# Design review: an antibody Fv against Rhizobium etli RHE_CH01859

Target, the UPF0386 protein RHE_CH01859: MDISRTEQRILHLMAQGGRIEIIRDDNRKIENVSCFTRDGWLYPGVDLDLFRRLKRLKAIKSSGGQPYRITERGLRLVRSQLDNR

Starting Fv: VH: QVQLQQSGPRLVRPSQTLSLTCAISGDSDPSALPQDSWIRQSPSRGLEWLGRTQYHNRWHNDYAVSVKSRITVNPDTSRNQFTLQLNSVTPEDTALYYCARMTFLLIGFDSKKTYYWGQGTLVTVSS VL: QSALTQPASVSGSPGQSITISCTGTSSDDVDLNGANWYQQHPDKAPKVLLYEVSKRPSGVSSRFSGSKSGNTASLTISGLQAEDQADYHCSSFGSGYTWVFGGGTKLTVL

Co-folded model of the target and the binder:
């Protein structure tokens, strides 16, 4: 509906068991965003802007601050037929 | 075509550091993301994954719990190599050591993985 | 003790199908959605037959197939051939993005 192809690809990867980890600096600013596939590969297509977008969509969340995993809303967004207009 | 060539000592004394090198050559898809690993094999324990290194914005290392306190895997991009260092070895570290490169290529919503193995180095730890 | 359990040996006759299992001790400790299968002939490095349960790398025969049900991954070899006689290993992810191997299965072709 209102997600990009890139966002859909990341959520699809996360629906298969992927996760996002973050590291903050001493000023609580996010210093690093790393996306891992279910089998431990680092996927480089996630930057800070994309991470924040996925959070605003409520497509990902964390328990205890990290890691971030896909939500029920995120699963629904992946299953929608955005490509079949 | 990617090729992995191993080098290092075949005999190491107990309490010393085991150091092995894996040299990588050949053409690879520049879009494919590499992960470089060490795996060992012994009759008593079979195959054991030891650890890996991979790069995204910084080097990321993961190690098997059984060796985590003693192991380091280091990339050396200037020589297109990566190394294994295993400290404080005992005879239980006697094994056939393999390096491996695994590449990951994301194609749409699917992935393609390709695996390359070194020839193996039998390392004996004894007095 | 391995977090992945394989039978120590299996056997079959040429032309038959055989299945090798790989069972995790707990689903919380091992994620079999990442299961790999390896073939290893004597004095050779392991060769990847399957990754991510059922995906075949280029050059691997379609006689090798994989599946998962619950906490068990399975390798099936159809149309068994003499050259299939080898050791077969499974691996998958443990906690903390670690990799673990099963104990291996010796396949004898009768």
């Amino acid at each position: 509906m209102d997600i990009s192809r890139t966002e859909q690809r990341i959520l699809h990867l996360m629906a298969q068991g992927g996760r996002i980890e973050i590291i903050r600096d001493d000023n609580r600013k996010i210093e690093n965003v790393s996306c891992f596939t279910r089998d431990g590969w680092l996927y480089p297509g996630v930057d800070l802007d994309l991470f924040r977008r996925l959070k605003r969509l409520k497509a990902i969340k964390s328990s205890g601050g990290q890691p971030y995993r896909i939500t029920e809303r995120g699963l629904r967004l992946v299953r929608s037929q955005l490509d079949n207009r | 075509q990617v090729q992995l060539q191993q080098s290092g000592p075949r005999l190491v004394r107990p309490s010393q550091t085991l150091s092995l090198t894996c040299a990588i050559s050949g053409d690879s898809d520049p879009s494919a993301l590499p992960q470089d690993s060490w795996i060992r094999q012994s009759p008593s324990r079979g195959l054991e994954w030891l650890g890996r290194t991979q790069y995204h914005n910084r080097w990321h290392n993961d190690y098997a719990v059984s060796v985590k306190s003693r192991i380091t895997v280091n990339p050396d991009t200037s020589r297109n190599q990566f190394t294994l260092q295993l400290n404080s070895v005992t005879p239980e570290d006697t094994a056939l050591y393999y390096c491996a490169r695994m590449t990951f290529l994301l194609i749409g919503f699917d992935s393609k993985k390709t695996y390359y193995w070194g020839q193996g180095t039998l390392v004996t730890v004894s007095s | 003790q391995s977090a992945l359990t394989q039978p120590a040996s299996v056997s079959g006759s040429p032309g038959q199908s055989i299945t090798i299992s790989c069972t995790g001790t707990s689903s919380d400790d091992v994620d079999l959605n990442g299961a790999n299968w390896y073939q290893q002939h004597p004095d050779k490095a392991p060769k990847v037959l399957l990754y991510e349960v059922s995906k075949r790398p280029s050059g691997v025969s379609s006689r090798f197939s994989g599946s998962k049900s619950g906490n068990t991954a399975s390798l099936t070899i159809s149309g068994l051939q003499a050259e299939d006689q080898a050791d077969y290993h499974c691996s998958s992810f443990g906690s903390g993005y670690t990799w673990v191997f099963g104990g291996g299965t010796k396949l004898t072709v009768l």

The site centred on a target loop running from Thr37 to Gly45, with a charged pair, Arg38 and Asp39, followed by Gly40 and the largely hydrophobic Trp41, Leu42, Tyr43 and Pro44. Beside it lay strands bearing Arg19, Asn32, Ser34 and Phe36, and a helix bearing Gln8, Arg9 and His12.

Binder residues are labelled heavy or light, and all others belong to the target. Numbering is sequential along each chain and follows no antibody scheme. Nothing was measured in a laboratory: every structure and every outcome was a computed prediction. Each candidate was made from the incumbent, the best design at that point, and compared with it.

## The heavy chain over Trp41 to Pro44

The first candidate combined heavy R58D and L106I. Heavy Arg58, in CDR-H2, had rested on Ile23, and heavy Leu106, in CDR-H3, on Tyr43. With these substitutions, the predicted association with the target seemed to hold. The aspartate found no lasting partner and light Tyr97 left Gly40, while the isoleucine reached Pro44 as well as Tyr43. Gains and losses may have cancelled, and the starting design remained the incumbent.

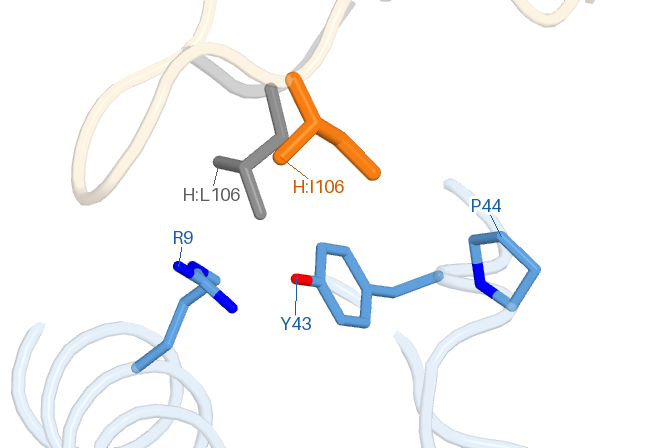
Heavy L106I beside target Arg9, Tyr43 and Pro44, with the old side chain gray, the new one orange and target residues blue. Throughout, dashed lines are the polar contacts of just the one model drawn; the text counts only contacts that most of the models share.

Heavy H56M and F104S replaced a histidine lying on Leu42 and Pro44 and a phenylalanine lying on Trp41. The pair was expected to lower affinity and was dropped. The complex could not be modelled reliably, so contacts offered no explanation, although a small, polar serine would plausibly cover a tryptophan poorly.

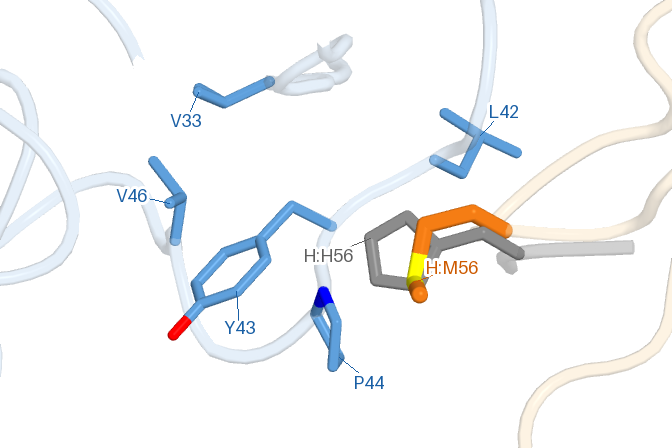
Heavy H56M with target Val33, Leu42, Tyr43, Pro44 and Val46.

Heavy T103W came with light F93D. The threonine had only grazed Trp41, whereas the CDR-L3 phenylalanine had lain against Arg38 and Asp39. Swapped into the incumbent, the pair impaired predicted binding and was not kept. No dependable arrangement of the complex emerged. A carboxylate near Asp39 or the bulk of the new tryptophan could have been responsible.

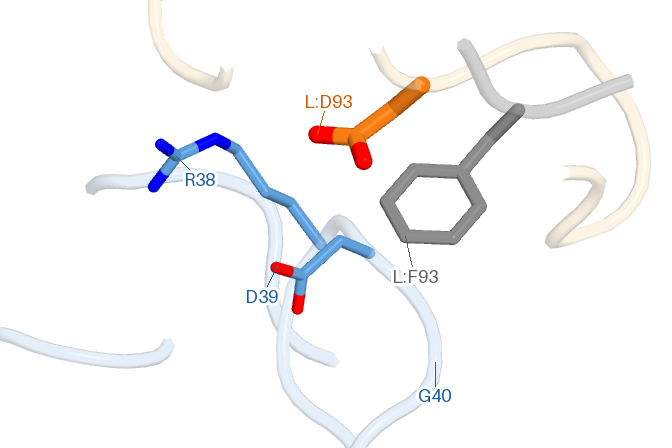
Light F93D with target Arg38, Asp39 and Gly40.

Heavy N57G and F104L altered an asparagine that brushed Asn32 and the phenylalanine on Trp41. With both in place, the modelled association appeared unchanged, and the incumbent stayed. Glycine remained marginal to Asn32 and leucine still met Trp41, while light Asp31 gained contact with Arg38. This suggested that heavy position 104 did not require an aromatic ring.

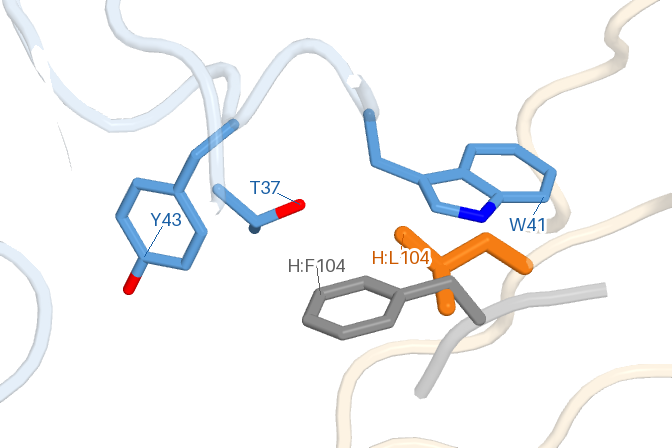
Heavy F104L with target Thr37, Trp41 and Tyr43.

Heavy F104M and L106I changed the CDR-H3 residues that sat on Trp41 and Tyr43, respectively. Together they were expected to raise affinity, and this candidate became the incumbent. Methionine kept the Trp41 contact, and isoleucine spanned Tyr43 and Pro44. Elsewhere, heavy Arg52 gained a hydrogen bond to the Gly40 backbone and heavy Phe109 reached Arg5. The flexible methionine may have fitted the indole better, but neither substitution was tested alone.

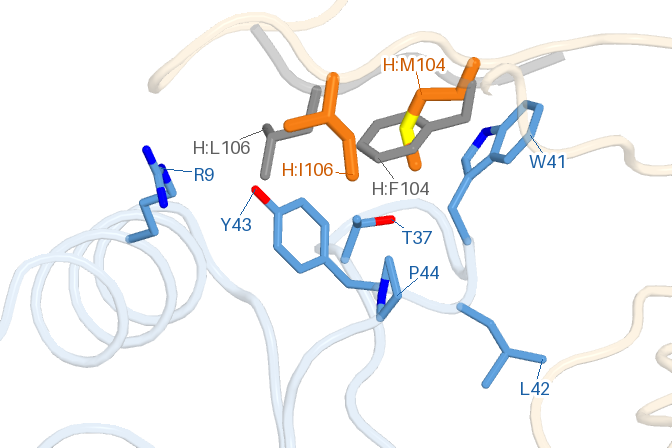
Heavy F104M and L106I with target Arg9, Thr37 and Trp41 to Pro44.

## Both chains around Arg38, Asp39 and Trp41

Heavy K113Y was paired with light N33Q. The CDR-H3 lysine had formed a salt bridge with Asp39 while lying along Trp41, and the CDR-L1 asparagine had touched Arg38. Introduced into the incumbent, the pair severely impaired computed binding and was rejected. Tyrosine retained Trp41 but lost the salt bridge, and glutamine scarcely reached Arg38. The backbone of heavy Gly108 gained a hydrogen bond to Arg9, while heavy Phe109 left Arg5. A looser hold on the loop's two charged residues was the likely cost.

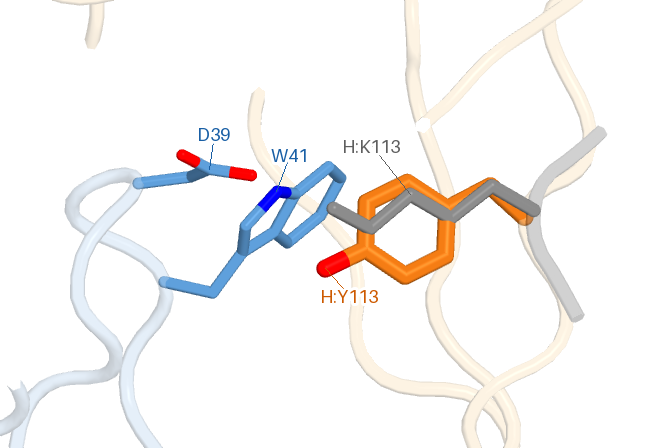
Heavy K113Y with target Asp39 and Trp41.

Heavy M102A and light Y97N both shortened side chains. The methionine had contacted Trp41, and the tyrosine had hydrogen-bonded to Arg19 while lying against Arg19, Phe36, Asp39 and Gly40. With these substitutions, the predicted association seemed to improve, and both were carried forward. Alanine still touched Trp41, and asparagine kept only the Arg19 hydrogen bond. Light Phe93 picked up Gly40, but heavy Arg52 lost Gly40 and heavy Phe109 lost Arg5. The contacts did not explain the gain, though relief of crowding was one possibility.

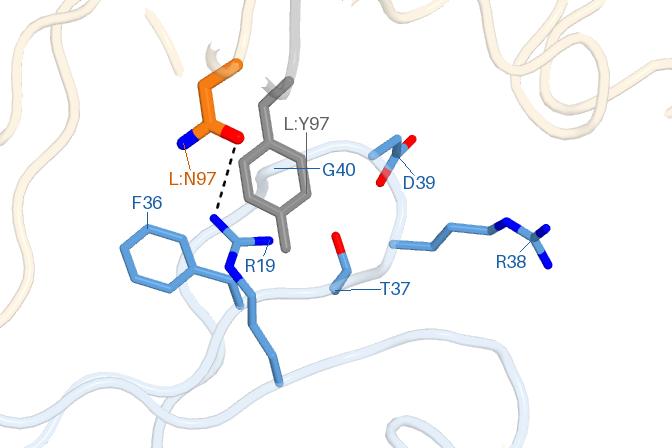
Light Y97N with target Arg19 and Phe36 to Gly40.

Heavy M104Y and light N33Q replaced the methionine on Trp41 and the asparagine on Arg38. They were expected to lower affinity sharply and were discarded. Tyrosine touched Thr37 as well as Trp41, glutamine stayed on Arg38, and heavy Phe109 lost a contact with Leu82. Such modest shifts hardly accounted for the loss. Light N33Q had now featured in two steep declines, which made it suspect without clearing the bulkier tyrosine.

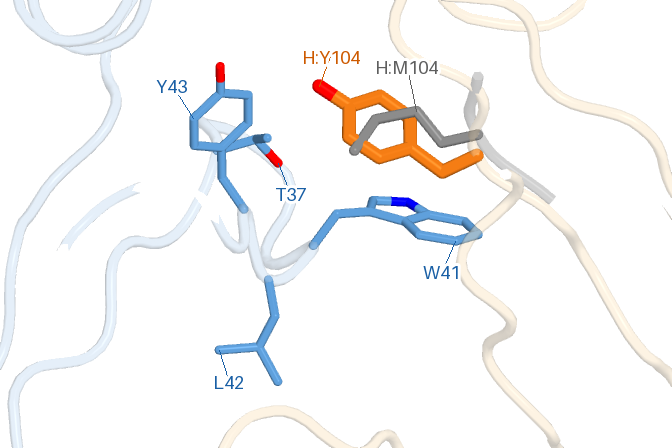
Heavy M104Y with target Thr37, Trp41, Leu42 and Tyr43.

## The helix and the adjoining loop

Heavy M104V accompanied heavy F109Q. The methionine had lain on Trp41, and the phenylalanine against Gln8, Arg9, His12 and Leu82. Placed in the incumbent, the pair greatly weakened modelled binding and was not retained. Valine kept Trp41, but glutamine only skimmed Arg9 and His12. Heavy Ile106 also lost Pro44 and light Asp31 lost a salt bridge with Arg38, although heavy Arg52 regained Gly40. Removing the broad aromatic face from the helix probably contributed.

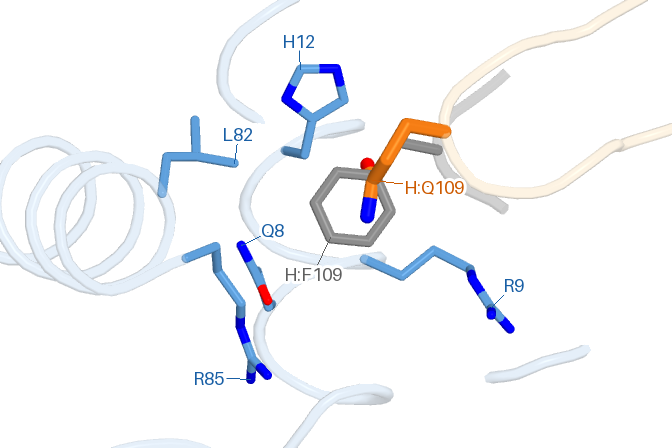
Heavy F109Q with target Gln8, Arg9, His12, Leu82 and Arg85.

Heavy M104L and light F93Y changed the methionine on Trp41 and the phenylalanine then resting on Asp39 and Gly40. With this pair, the computed association seemed to deteriorate, so the incumbent stood. Leucine maintained the Trp41 contact, while tyrosine lay on Arg38 and Asp39, away from Gly40. Either the branching of leucine or the added hydroxyl may have fitted less well, and the contacts did not settle which.

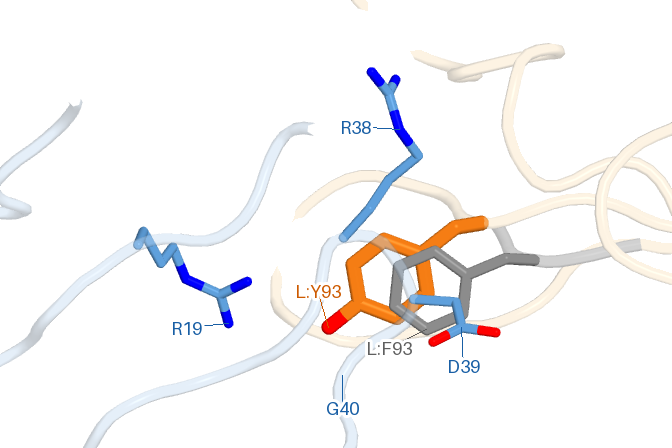
Light F93Y with target Arg19, Arg38, Asp39 and Gly40.

Heavy Q35W and light N33Y put aromatic rings in place of the CDR-H1 glutamine on Trp41 and the asparagine on Arg38. The candidate was expected to have much lower affinity and was set aside. Tryptophan touched Gly40 and Trp41, tyrosine touched Arg38, and heavy Arg52 bonded to the Gly40 backbone. Light Asp31, however, lost both its packing and its salt bridge with Arg38. The tyrosine may have disrupted that pairing, or the tryptophan may have crowded the loop.

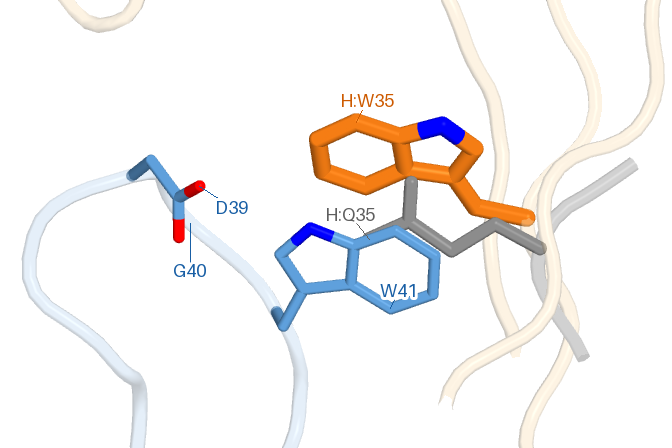
Heavy Q35W with target Asp39, Gly40 and Trp41.

## CDR-H2 at Leu42 and the strands

Heavy Q54S came with heavy T103V. The glutamine had hydrogen-bonded to the backbone of Gly40 and Leu42 and rested on Leu42, whereas the threonine had hardly met Trp41. Swapped into the incumbent, the pair badly impaired predicted binding and was dropped. Serine lost those bonds and only brushed Leu42, valine stayed peripheral, and heavy Arg58 gained contact with Asn32. The likeliest reading was that serine was too short to reach the loop's backbone, though valine's share was unknown.

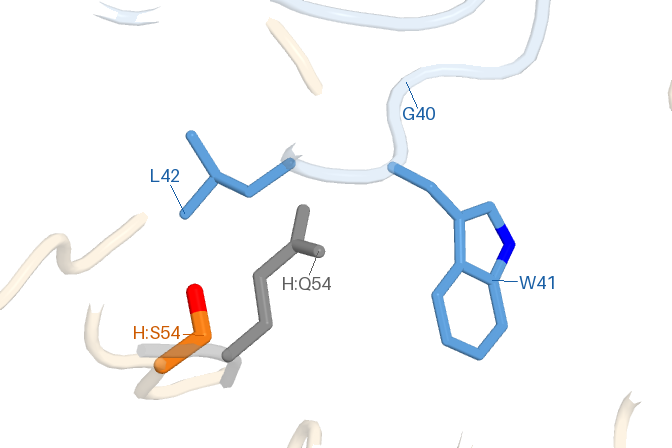
Heavy Q54S with target Gly40, Trp41 and Leu42.

Heavy H60Y and light G34T replaced a histidine on Leu42 and a CDR-L1 glycine with no persistent target contact. With these substitutions, the modelled association seemed to improve, and the candidate became the incumbent. Tyrosine kept Leu42, added Phe36 and hydrogen-bonded to Asn32 and Ser34. Threonine settled against Arg38 and Asp39. Either could have helped: the tyrosine offered a ring and a hydroxyl to a mixed hydrophobic and polar surface, and the threonine appeared to fill an empty space.

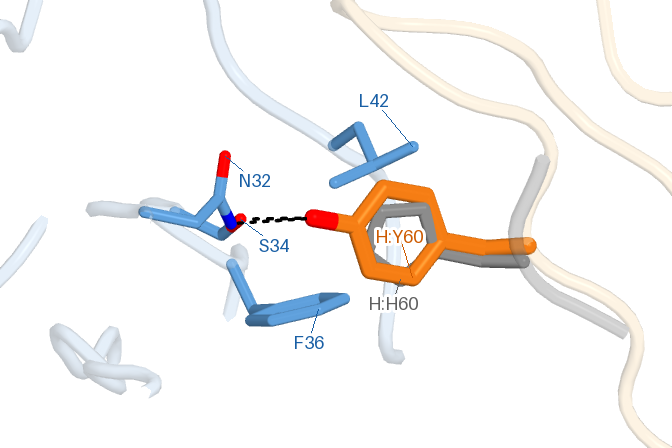
Heavy H60Y with target Asn32, Ser34, Phe36 and Leu42.

## The light chain facing Arg19, Arg38 and Asp39

Light E52Y and F93H changed a CDR-L2 glutamate close to the similarly charged Asp39 and the phenylalanine on Asp39 and Gly40. They were expected to leave affinity intact and were not adopted. Tyrosine lay against Asp39 and bonded to its side chain and backbone, while histidine kept only Asp39. Light Asn97 traded its Arg19 hydrogen bond for one to the Gly40 backbone, and heavy Tyr60 added packing against Ser34. Any benefit from removing the repulsion may have been offset by the lost contacts.

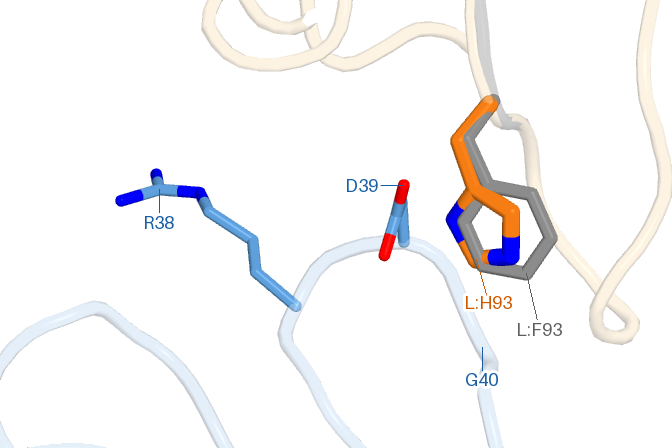
Light F93H with target Arg38, Asp39 and Gly40.

Heavy Y55F and light N97S altered a tyrosine at the fringe of Leu42 and the asparagine bonded to Arg19. Introduced into the incumbent, they did not appreciably alter computed binding, and neither was kept. Phenylalanine remained at the fringe, and serine only grazed Arg19. The hydrogen bond to Arg19 therefore seemed to contribute little.

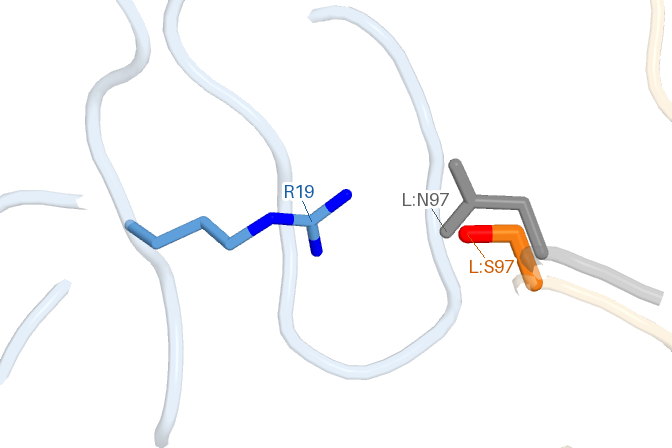
Light N97S with target Arg19.

Heavy Y55K and light N97Y changed the same two residues, one skimming Leu42 and the other bonded to Arg19. With this pair, the predicted association seemed to hold, and the incumbent was unchanged. Lysine made little contact, while tyrosine rested on Arg19 and bonded to both Arg19 and Glu21. Heavy Arg52 bonded to the Gly40 backbone, and heavy Gln54 touched Trp41. These additions brought no net gain, but the tolerance for tyrosine cautioned against crediting the earlier improvement to light Y97N alone.

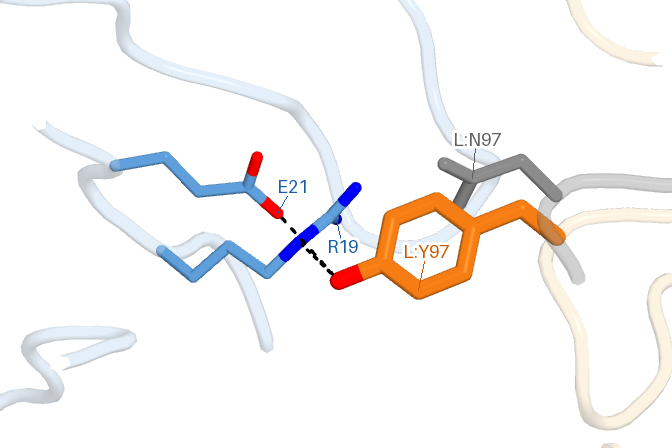
Light N97Y with target Arg19 and Glu21.

Heavy Q35L and light F93K replaced the glutamine on Trp41 and the phenylalanine on Asp39 and Gly40. They were expected to leave affinity about where it was and were not carried forward. Leucine kept Trp41, and lysine touched Asp39 without forming a salt bridge. Heavy Arg52 again bonded to the Gly40 backbone, and heavy Gln54 reached Trp41. Both positions apparently accepted some change in chemistry.

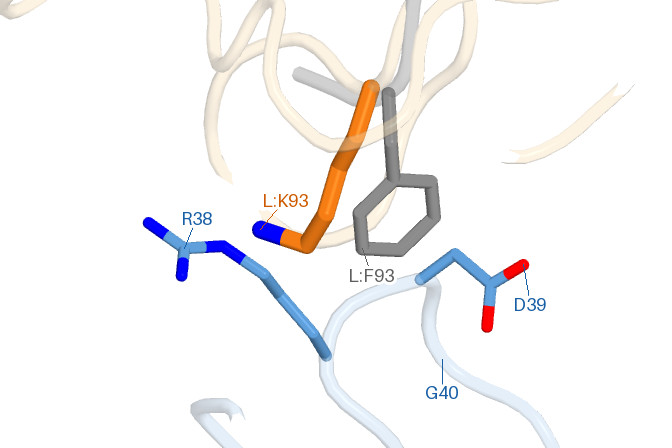
Light F93K with target Arg38, Asp39 and Gly40.

Heavy T103L and light T34D changed one threonine that barely reached Trp41 and another that sat against Arg38 and Asp39. Placed in the incumbent, they left modelled binding essentially unaltered and were not retained. Leucine stayed peripheral. Aspartate kept both contacts and formed a salt bridge with Arg38, but also brought its charge close to Asp39. Light Phe93 gained Arg38, and heavy Met104 lost Thr37. Attraction and repulsion plausibly cancelled.

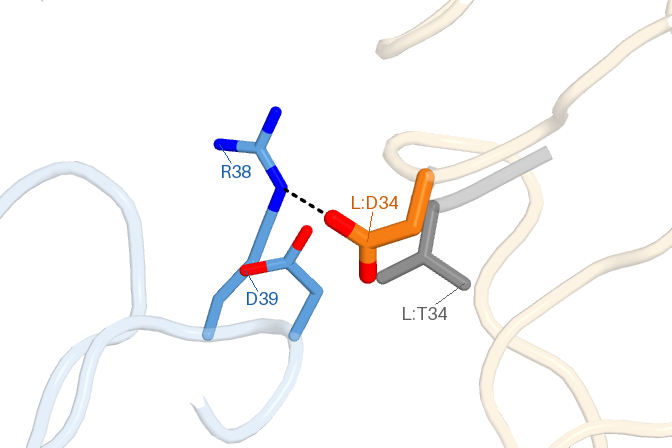
Light T34D with target Arg38 and Asp39.

## The interface as a whole

The best design overall was the candidate that introduced heavy H60Y and light G34T, and it also carried heavy M102A, F104M and L106I and light Y97N. Its predicted binding was far better than that of the starting Fv, and its interface was modelled with confidence.

Final Fv: VH: QVQLQQSGPRLVRPSQTLSLTCAISGDSDPSALPQDSWIRQSPSRGLEWLGRTQYHNRWYNDYAVSVKSRITVNPDTSRNQFTLQLNSVTPEDTALYYCARATMLIIGFDSKKTYYWGQGTLVTVSS VL: QSALTQPASVSGSPGQSITISCTGTSSDDVDLNTANWYQQHPDKAPKVLLYEVSKRPSGVSSRFSGSKSGNTASLTISGLQAEDQADYHCSSFGSGNTWVFGGGTKLTVL

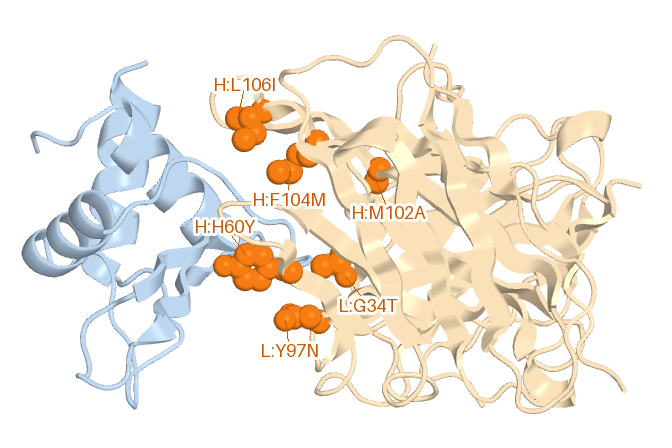
The whole final complex, with the target pale blue, the binder pale orange and side chains that differ from the start as orange spheres.

The predictions favored a binder that covered the hydrophobic part of the target loop and hydrogen-bonded to its backbone. Because substitutions came in pairs, the preference at any one position remained an inference. Around Trp41, the favored combination was a small alanine at heavy 102 and a flexible methionine at heavy 104, with isoleucine at heavy 106 across Tyr43 and Pro44. Heavy Gln54 supplied an amide long enough to reach the backbone of Gly40 and Leu42. Aromatic rings suited the flanks, with heavy Phe109 on the helix and heavy Tyr60 on the strand.

At the charged part of the loop, the favored design paired heavy Lys113 with Asp39 and light Asp31 with Arg38, with compact side chains at light 33 and 34. Every candidate that enlarged light Asn33 was predicted to bind far worse. Heavy 55 and light 97 were more forgiving, and light 93 accepted histidine or lysine, although candidates with aspartate or tyrosine there declined. The predictions also argued against shortening heavy Gln54, removing the charge of heavy Lys113 or the ring of heavy Phe109, placing serine or tyrosine at heavy 104, and putting tryptophan at heavy 35 or 103 beside the target's own Trp41.